# Fitting a minibinder to a stress-response A/B barrel protein

The surface our binder covers combines a short helix, a neighbouring patch of β-strands and the loops around them. Small side chains and acids line the helix, while the strands offer nonpolar side chains and backbone groups. It belongs to a eukaryotic stress-response A/B barrel domain-containing protein.

Target sequence: MGVLTRGVEFHHVAREVRCKWSMDDDKASLQAAQQLLAEHLAELKGVDGVVSVQRVVCGGCRDFKIITKVNADKFGAFEADGFAGEAAFLDKLGAVSGLSHVETQTYTLEDM

Starting minibinder, 82 residues: PSAEERFEELIDELRRKYGKDMSEEEFESIRVYLEGFINASPKILRRGKEILEREGFNEETYGEISPAGYLFLLEFFERFAN

Folding the sequences together gives this model.
């Protein structure tokens, strides 16, 4: 169990990959992002200690996010191993016309 | 000794060495981060140390650490890798 401060504990850490997609070309960039996720998904789900892989799509803000939730006591190795091929996945996202602002973020994530 | 036994023994030693200069919360977060490395390969342990030296501890996720906490982490990676 990790502790950020007294009364704020965590058992899970999430790694988020996110980008913006475009309405152009009948949302072709969103379809491409989803296809790239489908191709990467087995690699993410194979991570020791992964609890879930969630996909977020926001139509108004045009976010596409992938949230990989991992047990806190497995996350250090997941990070050190390079997040299960994340660099290659980011490169693929960056090559899609219509995707932009490819970013990553890490945070604790608990079901309340 | 098993990897888990070596881990626990090293954690206990480092807690005795640095723990008086660390908060309890800081220790708990450092411990849970390091538990991910119990069965890590030498390559992964080297990568963990490199990340620590180049980027620092992931304080935005695991909470802030003291200088003693940083030394705890650094000595762990130096000694837990064979």

Every structure and binding effect here is computed rather than measured. Each mutant is built on, and compared with, the best design so far, called the baseline. Residues belong to the binder unless marked as the target's.

## 1. G36A and I51P

Problem: What is the effect of G36A and I51P on predicted affinity?

Solution: Predicted affinity decreases sharply. In the baseline, G36 in helix 2 forms a backbone-to-backbone hydrogen bond with target D73, and I51 in helix 3 rests against target E79 and A80. The mutant has no reliable bound structure. A methyl group may crowd the close backbone approach, and proline may distort helix 3.

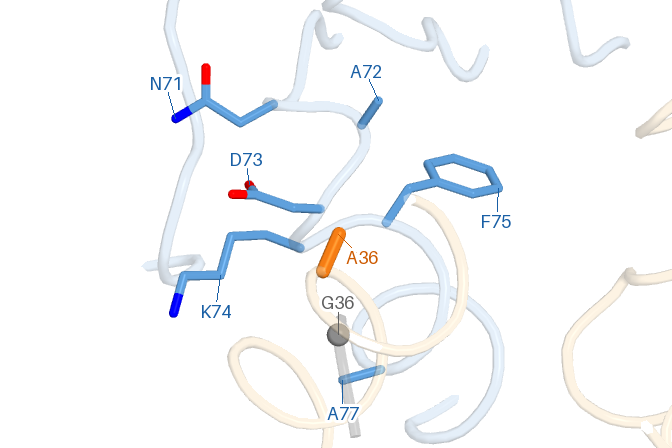
G36A is laid onto the baseline pose, with the old residue gray, the new one orange and target residues, including A72, D73 and K74, blue. In every panel, a dashed line is a polar contact in that particular model; the discussion ignores those that don't recur across predictions.

## 2. Y33M, Y62H and G63R

Problem: Do Y33M, Y62H and G63R improve modelled binding, or are they a liability?

Solution: They are a large predicted liability. Y33 in helix 2 covers target G76 and hydrogen-bonds to target E79. Loop residue Y62 lies against target F10, V13 and F75, while G63 grazes target L4. The mutant cannot be placed with confidence. Methionine lacks tyrosine's hydroxyl, histidine offers less nonpolar surface and arginine needs room, so each could contribute.

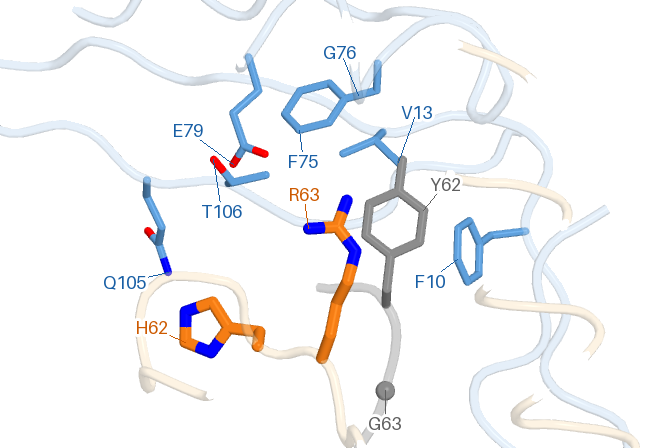
Y62H and G63R are overlaid on the baseline pose near target F10, V13 and F75.

## 3. E28Q and I44Y

Problem: Do E28Q and I44Y leave predicted binding better or worse than the baseline's?

Solution: Far worse, as modelled. E28 in helix 2 contacts target V3, and I44 in helix 3 meets target A77, A80 and D81. The new contacts are uncertain, but tyrosine may be too bulky for this meeting of helices.

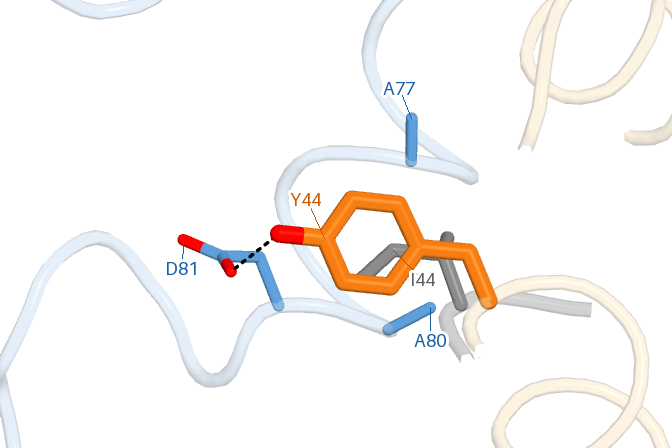
I44Y appears beside target A77, A80 and D81.

## 4. Y33R, E35M and I44V

Problem: Do Y33R, E35M and I44V leave modelled binding intact?

Solution: No, they are predicted to impair it severely, and no dependable complex emerges. E35 in helix 2 sits close to target D73, so removing its negative charge looks attractive. However, arginine may not reproduce the fit of Y33 over target G76, and valine shortens the reach of position 44 toward the target helix.

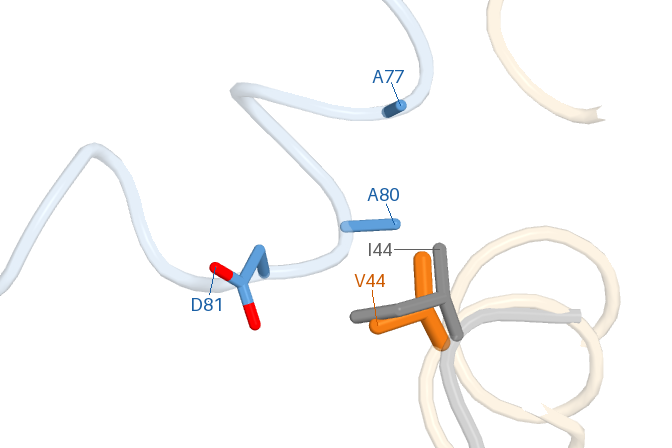
I44V is shown with target A77, A80 and D81.

## 5. E35Q and I44V

Problem: What happens to predicted binding if we go with E35Q and I44V?

Solution: It gets weaker in the model, and the binder's placement is uncertain. Glutamine should ease repulsion from target D73, so lost packing at position 44 is a plausible cost. The drop is smaller than in mutant 4, which hints that keeping Y33 helps, although position 35 also differs.

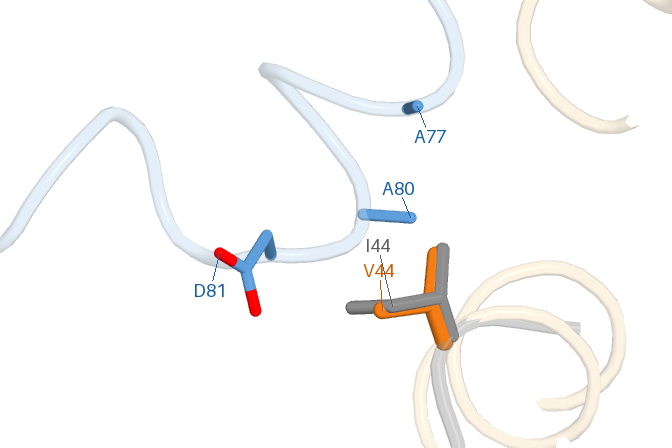
I44V faces target A77, A80 and D81.

## 6. R16E, E35A and T61A

Problem: Were the binder to carry R16E, E35A and T61A, how would it fare against the target?

Solution: It is predicted to fare far better, and this mutant becomes the baseline. A35 still touches target D73, without the like charge. In the loop, A61 loses threonine's hydrogen bond to the target T106 backbone but stays against target T106 and Y107. Nearby, N58 gains a hydrogen bond to target E79, and E60 settles against target T106. Position 16 in helix 1 has no steady contact before or after. Reduced repulsion and a better-seated loop may explain the gain, but no substitution is isolated.

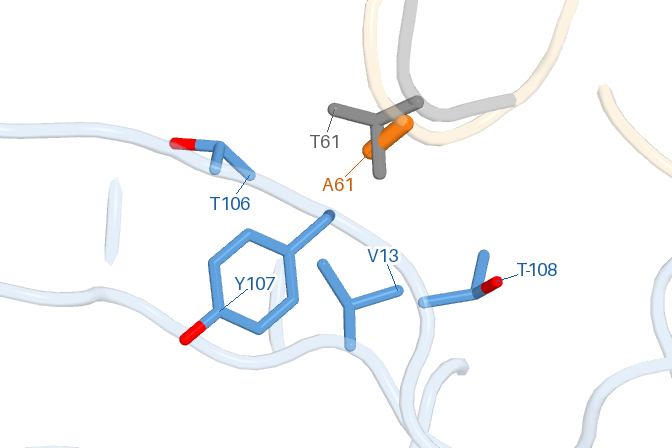
T61A is shown near target V13, T106 and Y107.

## 7. E28D, F37H and Y62W

Problem: How do E28D, F37H and Y62W affect computed affinity?

Solution: Computed affinity falls steeply, with no trustworthy bound arrangement. E28 only brushes the target's first residues, but F37 in helix 2 covers target G76, A77 and A80, a patch that probably suits polar histidine poorly. Tryptophan may fit badly at position 62, where the baseline's tyrosine now also hydrogen-bonds to the target A72 backbone.

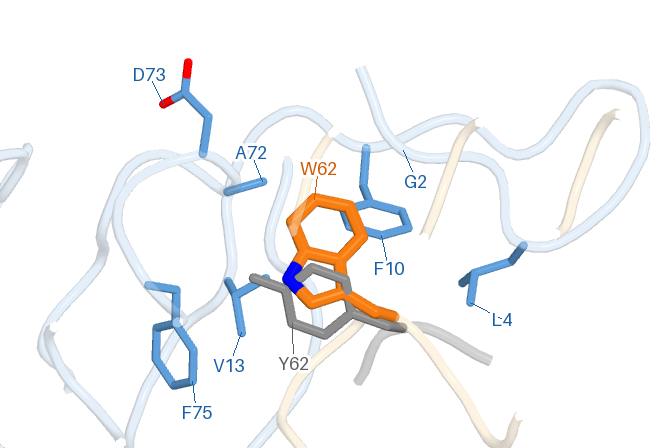
Y62W is laid onto the baseline pose among target F10, V13, A72 and F75.

## 8. V32Y, R47K and E60R

Problem: Are V32Y, R47K and E60R an improvement or a liability?

Solution: A serious liability, by prediction. V32 in helix 2 nestles among target M1, G2, F10, A72 and D73, where tyrosine may not fit. R47 in helix 3 forms a salt bridge with target D81, which lysine might not preserve, and E60R reverses a charge beside target T106. Without a reliable model of the complex, these remain possibilities.

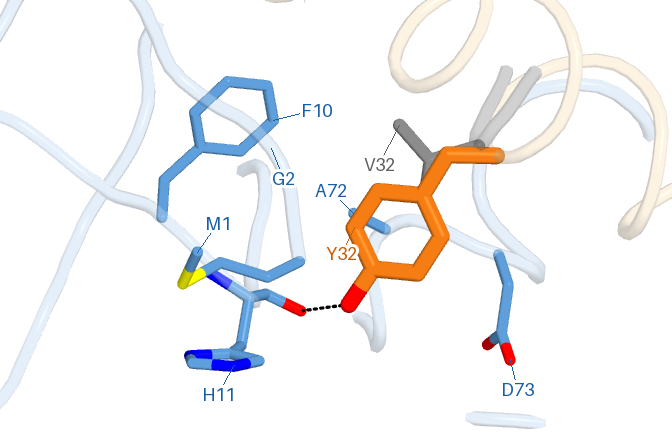
V32Y is shown among target M1, F10, A72 and D73.

## 9. G36I, R47M and G63V

Problem: Is binding expected to be better or worse with G36I, R47M and G63V?

Solution: Much worse, the prediction says, and the binder finds no convincing placement. Isoleucine adds bulk where G36 meets the target D73 backbone, consistent with the crowding proposed for alanine. Methionine cannot form a salt bridge with target D81, and valine may restrict the loop at position 63.

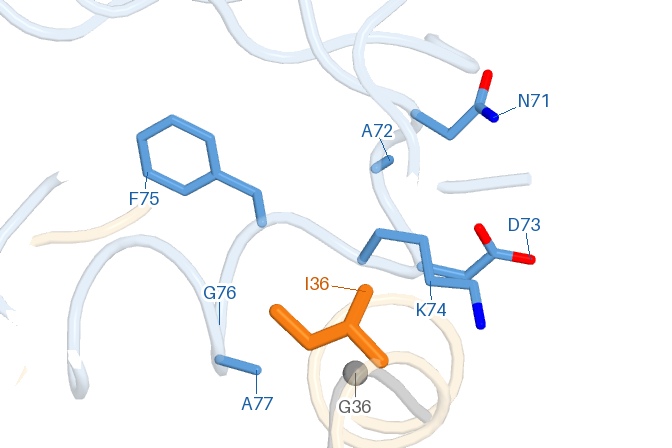
G36I is overlaid on the baseline pose beside target D73, K74 and G76.

## 10. F37M and A61E

Problem: Does predicted binding survive F37M and A61E intact?

Solution: No, predicted binding is badly impaired, and the new contacts are unresolved. Methionine is nonpolar but lacks the flat ring that covers target G76, A77 and A80. Glutamate brings length and charge to alanine's place against target T106 and Y107. Either could be costly.

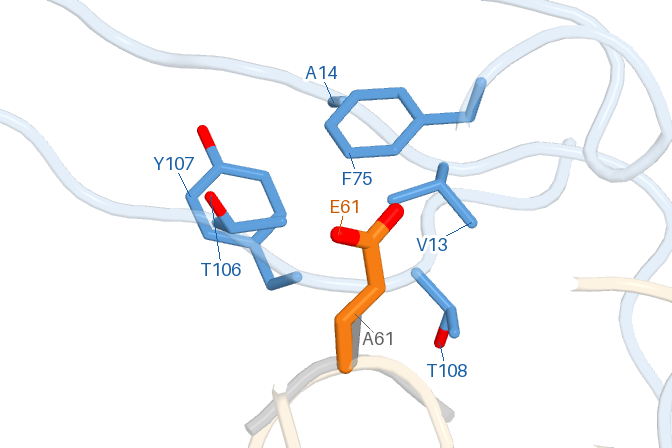
A61E is laid onto the baseline pose near target V13, T106 and Y107.

## 11. E25I, F37H and E60F

Problem: What happens if we choose E25I, F37H and E60F?

Solution: Modelled binding gets much weaker, with no well-defined complex. In the baseline, E25 in helix 2 lies along target V3 and T5, and E60 meets target T106. Nonpolar replacements might seem suited to such packing, but F37H, shared with mutant 7, could mask any benefit.

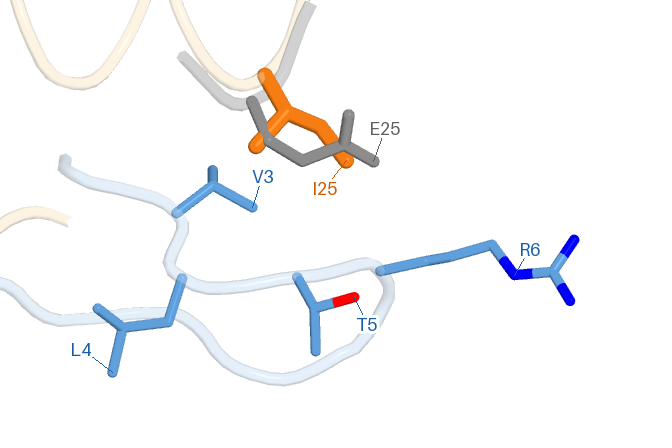
E25I appears beside target V3, L4 and T5.

## 12. E28A and A81L

Problem: Were the binder to carry E28A and A81L, how would it compare with the baseline?

Solution: It is predicted to bind better, and both substitutions carry forward. E28 only skims target M1, G2 and V3, whereas A28 sits against target V3. Alanine's compact shape and preference for helices may help. Position 81 in helix 4 has no lasting target contact in either form, so contacts cannot explain any part it plays.

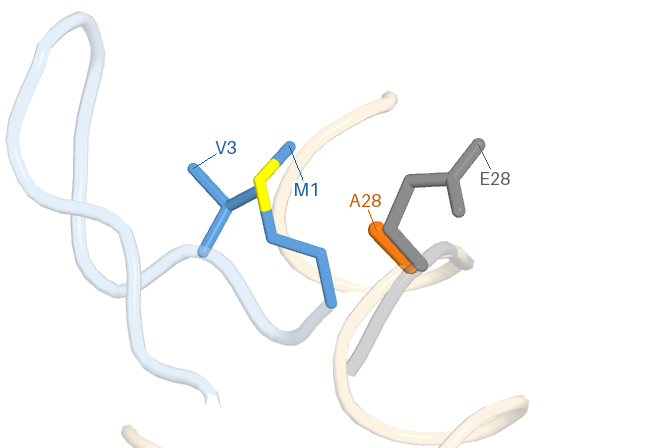
E28A is shown with target M1 and V3.

## 13. S29A, F37L and N58T

Problem: What effect do S29A, F37L and N58T have on expected affinity?

Solution: Expected affinity decreases greatly, and the bound geometry is uncertain. Alanine lacks the hydroxyl with which S29 in helix 2 bonds to the target V3 backbone. Threonine may not reach target E79 as N58 does, and leucine, like histidine and methionine, may cover the target helix less well than F37.

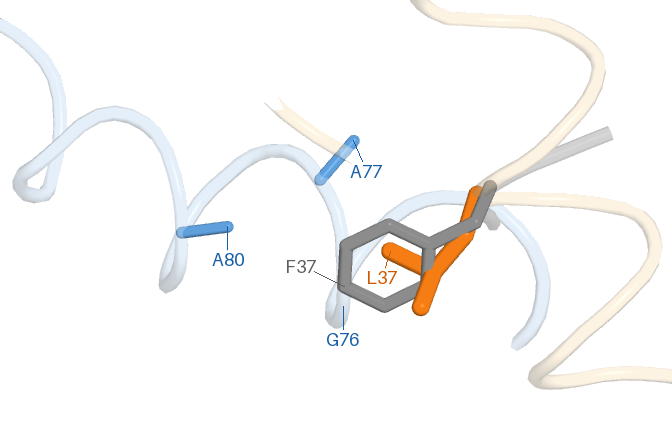
F37L faces target G76, A77 and A80.

## 14. E9R, I51R and E59Y

Problem: Do E9R, I51R and E59Y help predicted binding, or hinder it?

Solution: They improve predicted binding, giving a new baseline. I51 touches target E79 and A80, whereas R51 lies along target E79 and forms a salt bridge with it. This pairing plausibly outweighs two losses, the I44 contact with target A80 and the Y62 hydrogen bond to target A72. Positions 9 in helix 1 and 59 in the loop make no steady contact, though shedding their negative charges could also help near an acidic surface.

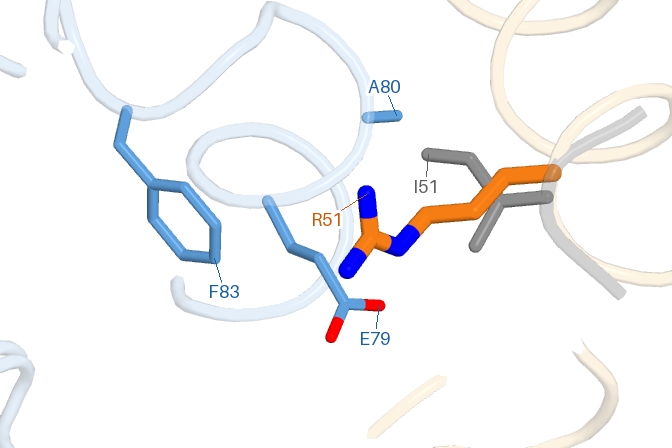
I51R is shown beside target E79, A80 and F83.

## 15. E25F, G36Y and F37V

Problem: Do E25F, G36Y and F37V leave the binder better or worse off?

Solution: Far worse in predicted binding, with no credible docked structure. Tyrosine probably obstructs the approach of position 36 to target D73, and valine offers less cover for the target helix than F37. The effect of phenylalanine beside target V3 and T5 cannot be separated out.

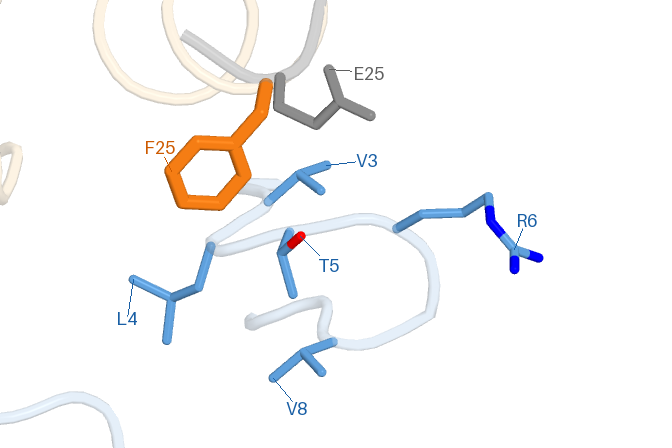
E25F is overlaid on the baseline pose near target V3, T5 and R6.

## 16. S29A and E60R

Problem: Do S29A and E60R leave computed binding intact?

Solution: No, computed binding suffers heavily. In the baseline, S29 hydrogen-bonds to the target V3 backbone, while E60 touches target Q105 and T106 and bonds to the latter's backbone. Neither replacement holds a steady contact. Y62 regains its bond to target A72, but that apparently cannot make up for losing both anchors.

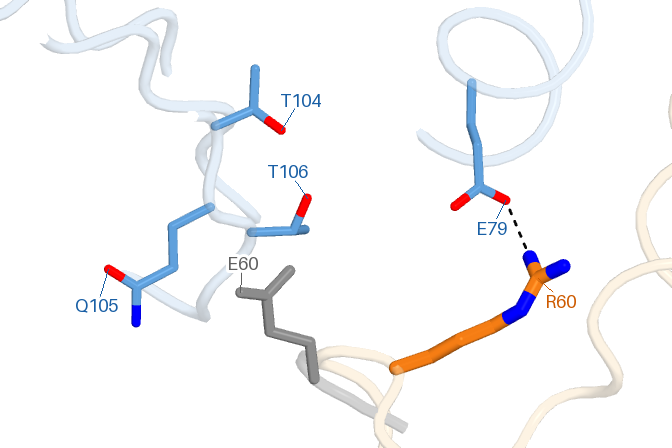
E60R is shown near target Q105 and T106.

## 17. R47V and R51I

Problem: What becomes of modelled binding with R47V and R51I?

Solution: It is predicted to get much weaker. V47 still touches target A80, I51 still touches target E79, and I44 recovers its contact with target A80. The salt bridges to target D81 and E79 disappear, however, which suggests that packing alone cannot replace charge pairing here.

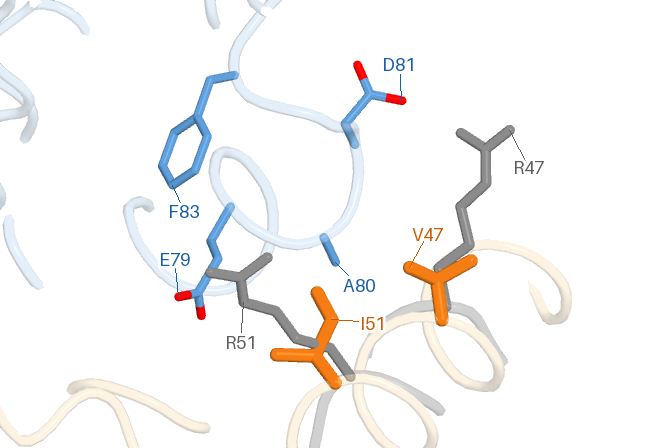
R47V and R51I appear with target E79, A80 and D81.

## What this target wants

The best design is mutant 14, predicted to bind far better than the start. It carries E9R, R16E, E28A, E35A, I51R, E59Y, T61A and A81L.

Final sequence: PSAEERFERLIDELREKYGKDMSEEEFASIRVYLAGFINASPKILRRGKERLEREGFNYEAYGEISPAGYLFLLEFFERFLN

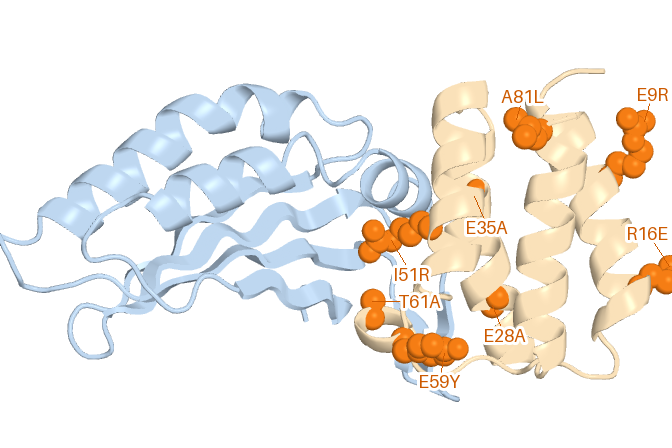
The final complex shows the target in pale blue and the binder in pale orange, with substituted side chains as orange spheres.

Because every mutant combines substitutions, preferences at single positions are inferences. Against the target helix and its adjoining loop, the predictions favor a close fit: glycine at 36, phenylalanine at 37, isoleucine at 44 and a compact valine at 32. Around the target's acids, they favor arginines at 47 and 51, hydrogen bonds from Y33 and N58 to target E79, and a small, neutral A35 beside target D73.

Along the strands, the predictions favor S29 and E60 as partners for the target backbone, alanines at 28 and 61, and Y62 against the target's nonpolar patch, with E25 retained beside target V3 and T5. They argue against adding bulk at 32, 36 or 63, replacing the aromatic rings at 33, 37 or 62, putting proline in helix 3, or giving up the backbone anchors and salt bridges.